The chemical problem at this site was a mixed surface: hydrophobic side chains lay exposed on β-strands, with acidic and basic residues close around them. A binder had to cover the greasy part without stranding the polar groups. The target was a PilZ domain-containing protein from Methylobacteriaceae, and the binder was a nanobody.

Target sequence: MADWREAVSRGDRPARTPSPKRFRVMQQGRIVLGPEHLLPCIVRDLSPRGASLRLPRPTALPERFDLVIAGHELRTVAVQLRWQRADFAGVTFLPRD

Starting nanobody: QVQLQESGGGLVQPGGSLRLSCAASGSISRFLYMGWYRQPPGKQREWVATIFTDGSAVYADSVKGRFAISRDNAKNTVYLQMNDLKPEDTAVYYCNANDGRRDSWGQGTQVTVSS

Here is the predicted structure of the unmutated complex.
Amino acid sequence: MADWREAVSRGDRPARTPSPKRFRVMQQGRIVLGPEHLLPCIVRDLSPRGASLRLPRPTALPERFDLVIAGHELRTVAVQLRWQRADFAGVTFLPRD
Amino acid sequence: QVQLQESGGGLVQPGGSLRLSCAASGSISRFLYMGWYRQPPGKQREWVATIFTDGSAVYADSVKGRFAISRDNAKNTVYLQMNDLKPEDTAVYYCNANDGRRDSWGQGTQVTVSS
Repeated sequence: MADWREAVSRGDRPARTPSPKRFRVMQQGRIVLGPEHLLPCIVRDLSPRGASLRLPRPTALPERFDLVIAGHELRTVAVQLRWQRADFAGVTFLPRD
Repeated sequence: QVQLQESGGGLVQPGGSLRLSCAASGSISRFLYMGWYRQPPGKQREWVATIFTDGSAVYADSVKGRFAISRDNAKNTVYLQMNDLKPEDTAVYYCNANDGRRDSWGQGTQVTVSS
């Protein structure tokens, strides 16, 4: 699946921008819970504002954490947990520092 | 600032193998992940493989099953074992490390796969 940034950039933006599109990407990810405590996940979809994740099992997540996304390149983004339901979670991206 | 030094590149025939090494000037346990990128001639840099602090790894589809990334924390070194090499693997290979905030990069080592 292509990187959401590449998919978003190929579309022309109208003068009145609609809500950011979410792109189904199904990319590998890692939830950073500690220096040597990573939880693998699948990044199911991406938008400029956030992502939805699938965990290997229901796992309580902290309110904020780092997420590593393996797309066309590896990226680390800080995220805010917005919702969690069974083995799925939704996050929004935070600015670093 | 941690410095990264790649080695092990060279000229190899198709089907051959090479092992790249990336030695860090300091402890690699401080990095969230380390890995390899490559830049083929006339193309943009592309991700190859990454190993995380917990020892798990992820690979680009183009190298899955042929390349294996590993690390030795005692030697502060990450390795890329490249098997069944193909002409399209020809590139400058760069070591990368990220501490969760900032990337560090090596200067690259040339791998040439030529019949």

Numbering runs sequentially along each chain, without an antibody numbering scheme. All structures and binding changes here came from computational prediction, not experiment.

In the starting model, the nanobody's Tyr33, Trp47, Thr50 and Phe52 gathered around target Leu74, while its Tyr37 hydrogen-bonded to that residue's backbone. Each candidate was made from the working design, meaning the best so far, and compared with it.

## Candidate 1: G100R

Predicted binding to the target under G100R was greatly improved. Gly100, in CDR3, had offered only a backbone hydrogen bond to target Arg96. Arginine kept that bond, lay against target Val32 and Asp66, and formed a salt bridge with the latter. Its long side chain probably suited this spot by supplying both a nonpolar stem and a positive tip. This became the working design.

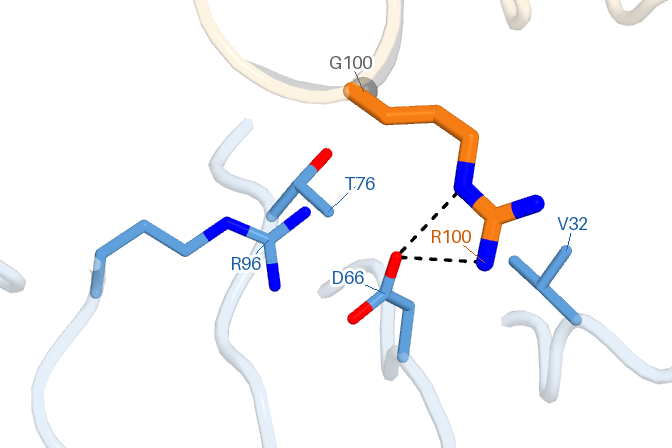
G100R is shown near target Val32, Asp66 and Arg96, with the old side chain gray, the new one orange and target residues blue. In every panel, a dashed line is a polar contact in that particular model; the text counts only contacts that most of the models share.

## Candidate 2: S56Y and A57Y

In this binder, S56Y with A57Y sharply reduced predicted binding. In CDR2, Ser56 had hydrogen-bonded to target Arg30, which the binder's Ala57 only grazed. The candidate could not be placed reliably, so its contacts were unknown. Adjacent aromatic rings may have been too bulky here, but neither mutation was tested alone.

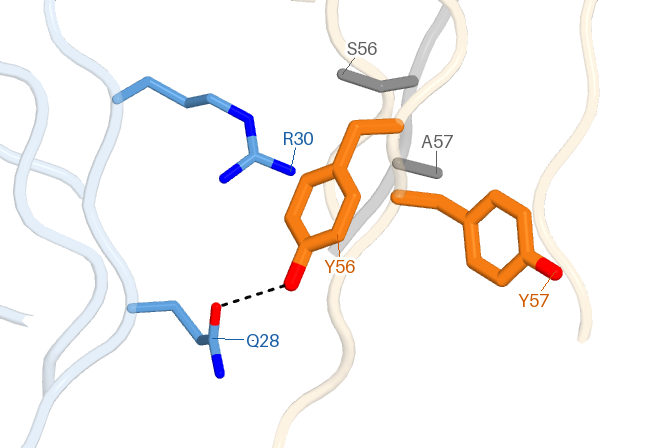
S56Y and A57Y are shown with target Gln28 and Arg30.

## Candidate 3: S56R and N98G

Predicted affinity after S56R and N98G stood far below that of the working design. The mutations removed the serine that bonded to target Arg30 and a CDR3 asparagine that lightly touched target Thr76. No trustworthy binding arrangement emerged. An arginine facing another arginine could be repelled, and glycine could make CDR3 floppier, though both explanations remained guesses.

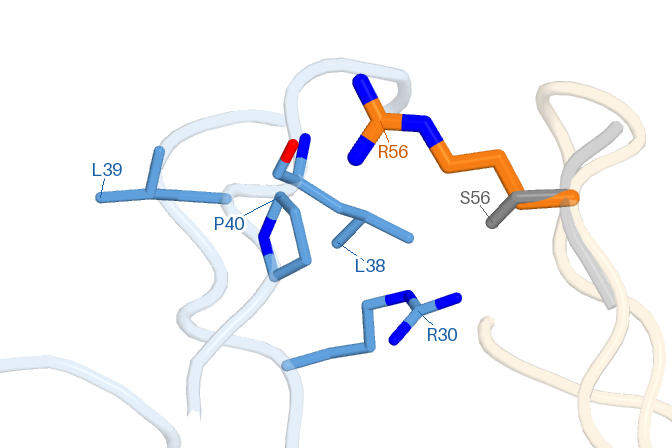
S56R, overlaid on the earlier design's pose, is shown with target Arg30, Leu38, Leu39 and Pro40.

## Candidate 4: T53Y

With T53Y, the binder's modelled hold on the target loosened. Thr53 in CDR2 had hydrogen-bonded to the backbone of target Pro35. Tyrosine kept that bond, added one to the backbone of target Gly34, and rested against target Pro35, Glu36 and Leu38. Elsewhere, however, binder Tyr33 lost its hydrogen bond to target Thr76. Accommodating the ring may have shifted the binder enough to outweigh the local gains.

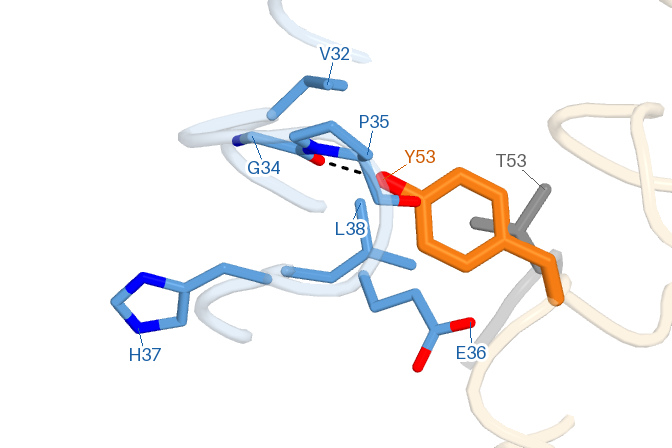
T53Y is shown with target Gly34, Pro35, Glu36 and Leu38.

## Candidate 5: S56P and Y59V

Binding under S56P and Y59V was predicted to be severely impaired. Proline removed the hydroxyl that bonded to target Arg30, and valine replaced a CDR2 tyrosine that just brushed target Gln28. The model found no convincing placement. Proline also restricts the backbone and might have distorted the loop, but the effects of the two mutations could not be separated.

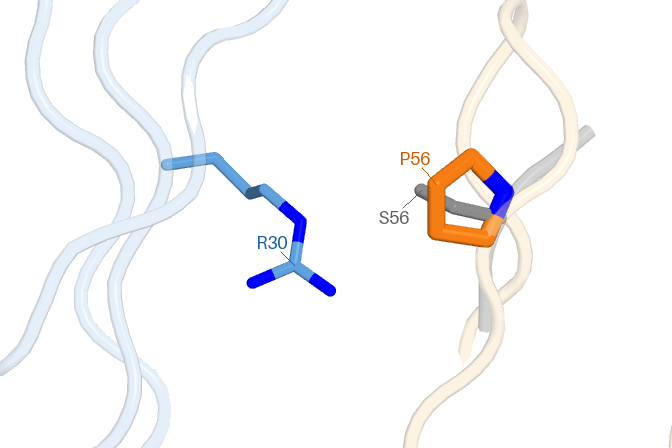
S56P is shown with target Arg30.

## Candidate 6: R100L and R102S

Together, R100L and R102S reduced computed binding. Leu100 made only glancing contact with target Val32, Asp66 and Thr76, giving up the salt bridge to Asp66 and the backbone bond to Arg96. Binder position 102 had no stable contact before or after. Some packing was gained elsewhere, but binder Tyr33 left target Val68, and binder Tyr37 lost target Glu73 and Leu74. The missing charge at position 100 was the likeliest cause, although it was not isolated.

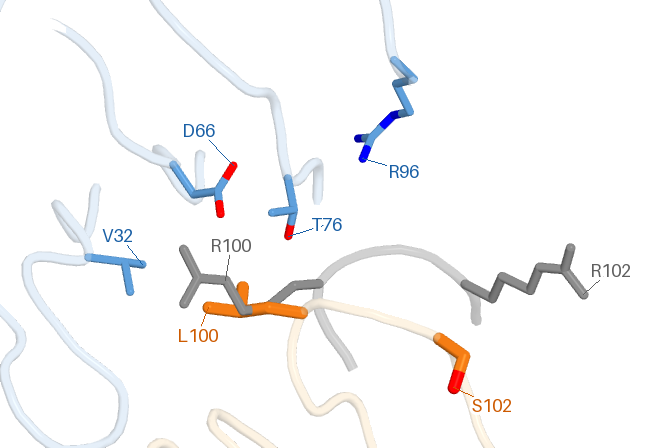
R100L and R102S are shown with target Val32, Asp66, Thr76 and Arg96.

## Candidate 7: Y33M and V58Q

After Y33M and V58Q, expected affinity fell well below that of the working design. Tyr33 in CDR1 had covered target Val68 and Leu74 and hydrogen-bonded to target Thr76, while Val58 in CDR2 had leaned on target Gln28. The new complex was too uncertain to interpret. Methionine lacks tyrosine's flat ring and hydroxyl, and glutamine is more polar than valine, so either could have contributed.

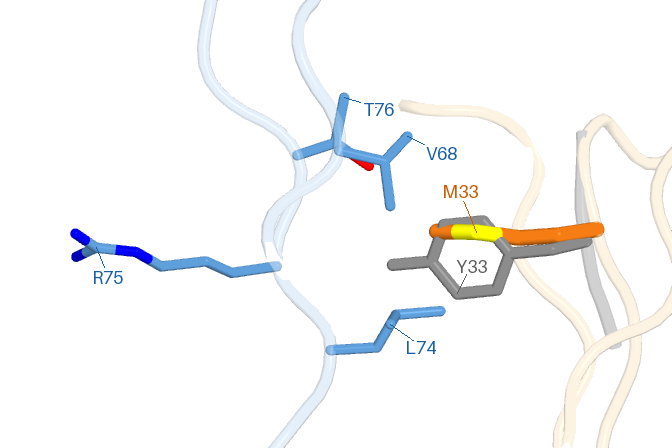
Y33M is shown with target Val68, Leu74, Arg75 and Thr76.

## Candidate 8: L32Y and S56G

With L32Y and S56G, the predicted grip on the target loosened greatly. In CDR1, Tyr32 kept leucine's contact with target Val32 and also reached target Pro35. Binder Gly56 could no longer hydrogen-bond to target Arg30, which instead formed a salt bridge with binder Asp54. Binder Val58 gained target Ala70, but the binder's Tyr37 and Thr53 lost their bonds to the target backbone. The new contacts apparently did not make up for those losses.

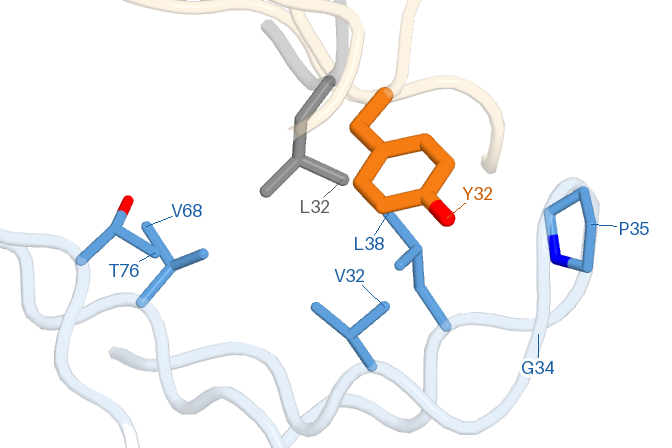
L32Y is shown with target Val32, Pro35, Leu38 and Val68.

## Candidate 9: L32Q

Modelled binding under L32Q was heavily impaired. Where leucine had sat against target Val32, glutamine only skimmed that residue and target Thr76. Binder Trp47 picked up target Glu73, but binder Tyr37 lost both that residue and its bond to the backbone of target Leu74. A polar amide was probably a poor cover for this hydrophobic patch.

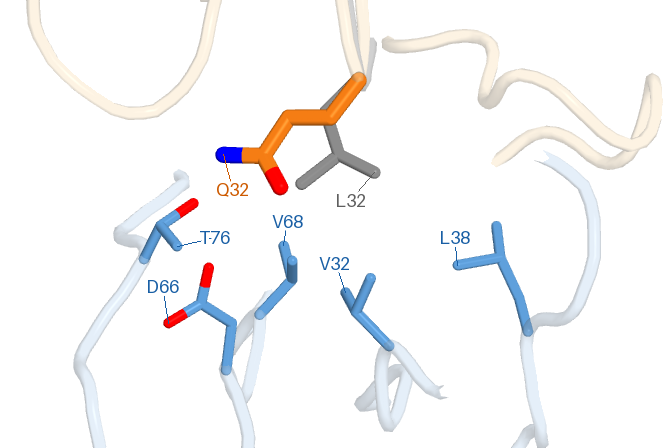
L32Q is shown with target Val32, Leu38, Val68 and Thr76.

## Candidate 10: D54V

D54V was predicted to reduce binding markedly. Asp54 in CDR2 had rested on target Leu38. Valine kept that contact and added target Glu36, and binder Leu32 also reached target Leu38, so the contacts did not explain the loss. Aspartate often stabilizes turns, and its charge may have been useful near target Arg30.

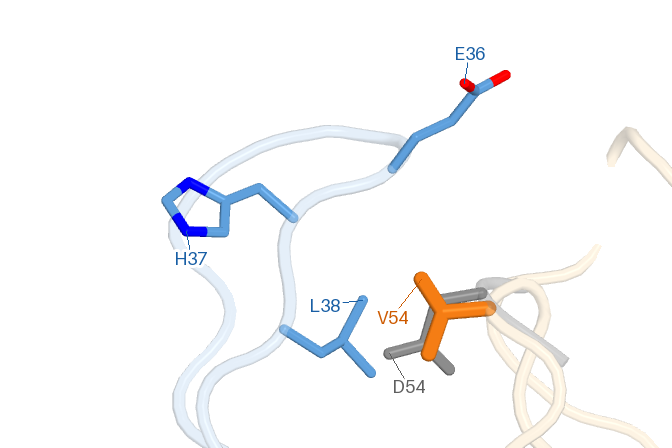
D54V is shown with target Glu36, His37 and Leu38.

## Candidate 11: F52L

Computed affinity after F52L stood below that of the working design. Phe52 in CDR2 had spanned target Arg30, Leu38, Val68 and Leu74. Leucine retained the others but no longer reached Leu74. The broad aromatic ring probably filled this space better than a smaller aliphatic group.

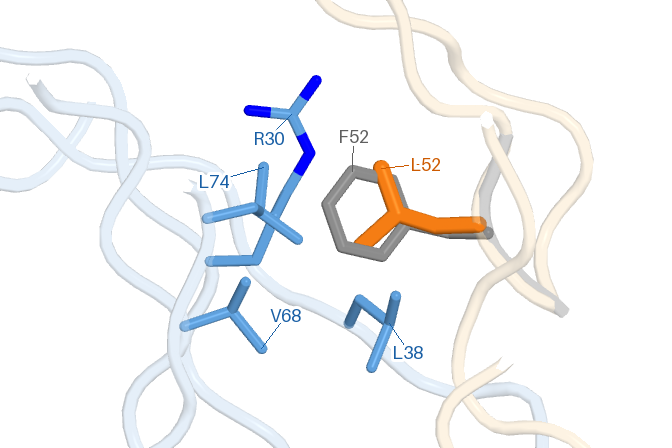
F52L is shown with target Arg30, Leu38, Val68 and Leu74.

## Candidate 12: V58I

With V58I, the binder's predicted hold tightened. Both valine and isoleucine lay against target Gln28, so no new partner accounted for the gain. Isoleucine keeps valine's β-branching and adds a carbon, which may have given a snugger fit. The mutation joined G100R in the working design.

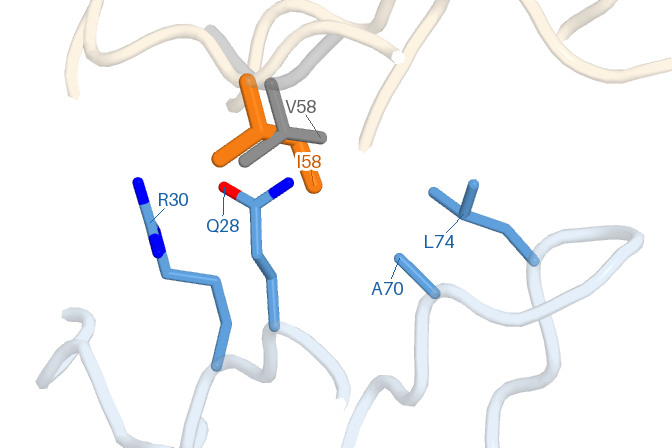
V58I is shown with target Gln28, Arg30, Ala70 and Leu74.

## Candidate 13: L32H

Binding under L32H was impaired in the prediction. Histidine still touched target Val32, but binder Arg100 lost its backbone hydrogen bond to target Arg96. Like glutamine, the polar ring seemed a poorer match for this patch than leucine, and it may have nudged CDR3.

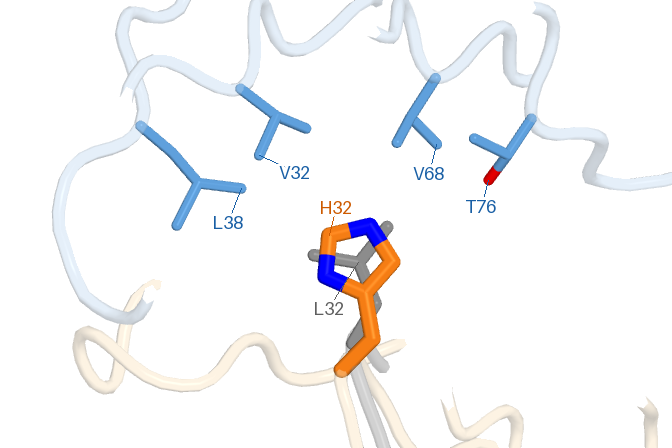
L32H is shown with target Val32, Leu38, Val68 and Thr76.

## Candidate 14: T50Q and T53I

In this binder, T50Q with T53I boosted predicted binding. Gln50 in CDR2 stayed against target Leu74, as threonine had. Binder Ile53 traded the hydrogen bond to the backbone of target Pro35 for packing against target Glu36 and Leu38.

Elsewhere, binder Leu32 reached target Val68 and binder Ile58 reached target Leu74. Binder Trp47 exchanged a backbone bond with target His72 for a bond to the backbone of target Gly71. Isoleucine may have covered Leu38 without the bulk of the earlier tyrosine, but the credit belonged to the pair, and both were carried forward.

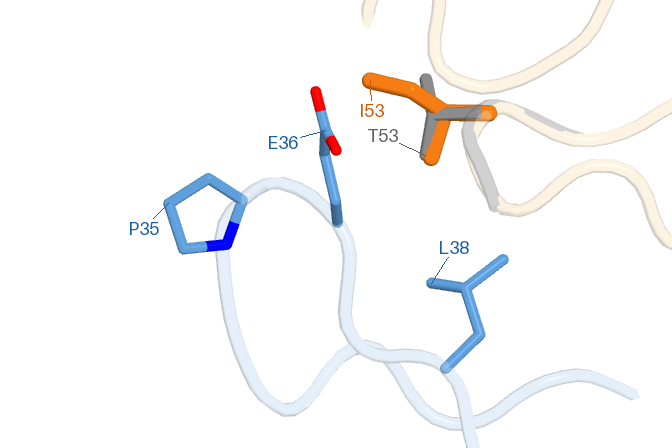
T53I is shown with target Pro35, Glu36 and Leu38.

## Candidate 15: D54P

Affinity after D54P was predicted to lie far below that of the working design. Proline kept aspartate's contact with target Leu38, and binder Gln44 gained a hydrogen bond to target His72. However, binder Ser56 lost its bond to target Arg30, and binder Leu32 came away from target Val68. As with valine, removing the aspartate may have cost a helpful charge or altered the CDR2 turn.

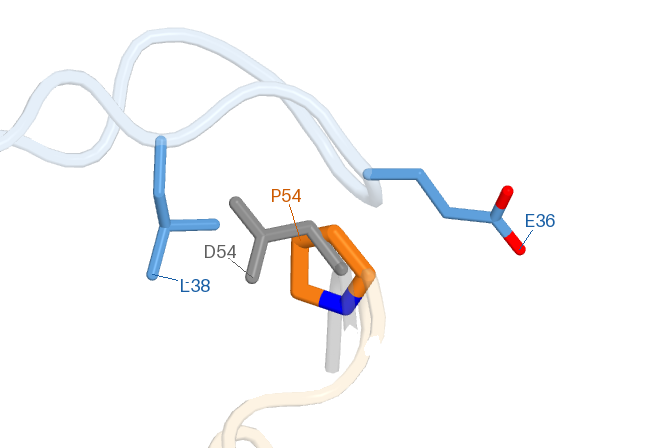
D54P is shown with target Glu36 and Leu38.

## Candidate 16: L32V and Y33D

With L32V and Y33D, the computed hold on the target weakened drastically. Binder Leu32 had by then been touching target Val32, Leu38 and Val68, and binder Tyr33 covered target Val68 and Leu74. No dependable model of the complex resulted. Shrinking both side chains while bringing a charge to this greasy surface plausibly undermined the packing.

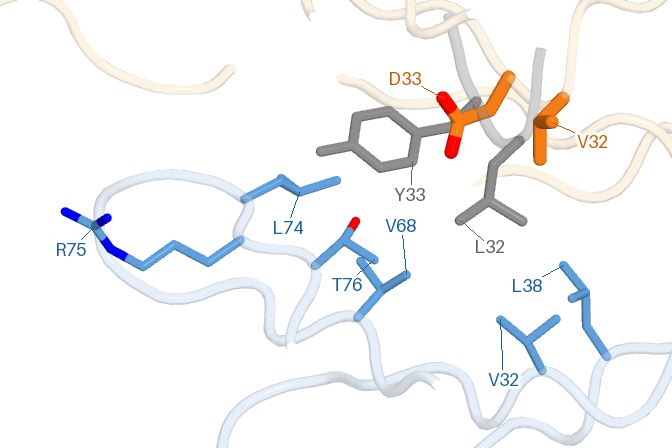
Y33D and L32V, overlaid on the earlier design's pose, are shown with target Val32, Leu38, Val68 and Leu74.

## Candidate 17: L32I

Predicted binding under L32I was essentially preserved. Isoleucine kept leucine's contacts with target Val32 and Leu38 but not with Val68. Similar size and hydrophobicity seemed to be sufficient here. With no clear gain, the working design kept leucine.

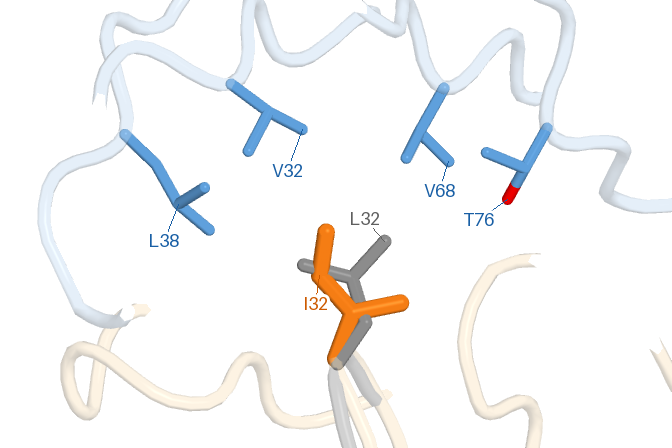
L32I is shown with target Val32, Leu38, Val68 and Thr76.

## What this target wants

The best design was candidate 14, carrying T50Q, T53I, V58I and G100R. It was predicted to bind far better than the starting nanobody, and its interface was modelled with confidence.

Final sequence: QVQLQESGGGLVQPGGSLRLSCAASGSISRFLYMGWYRQPPGKQREWVAQIFIDGSAIYADSVKGRFAISRDNAKNTVYLQMNDLKPEDTAVYYCNANDRRRDSWGQGTQVTVSS

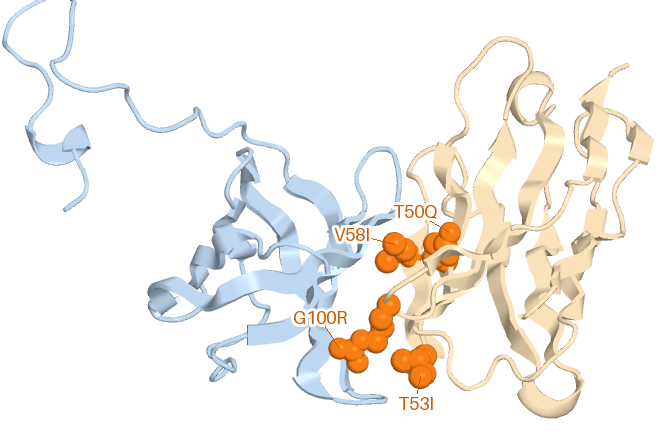
The final complex is shown with the target pale blue, the binder pale orange and the side chains that differ from the start as orange spheres.

The predictions favored thorough coverage of target Val32, Leu38, Val68 and Leu74. On the binder, that meant leucine or isoleucine at 32, phenylalanine over leucine at 52, and isoleucine over valine at 58, with Gln50 and Ile53 supported as a pair. Binder Tyr33 also covered this patch, while framework Tyr37 and Trp47, never varied, held the stretch from target Ala70 to Leu74.

Around that core, the predictions favored specific polar partners. Binder Arg100, paired with target Asp66, gave the largest modelled gain. Binder Asp54 outperformed both nonpolar replacements, and binder Ser56 bonded to target Arg30. Every candidate that changed Ser56 or Tyr33 fared much worse, though always with a second mutation present.

The predictions disfavored polar residues at binder position 32, tyrosine at 53, and valine or proline at 54. Extra local contacts were no guarantee of better predicted binding, especially when hydrogen bonds elsewhere were lost.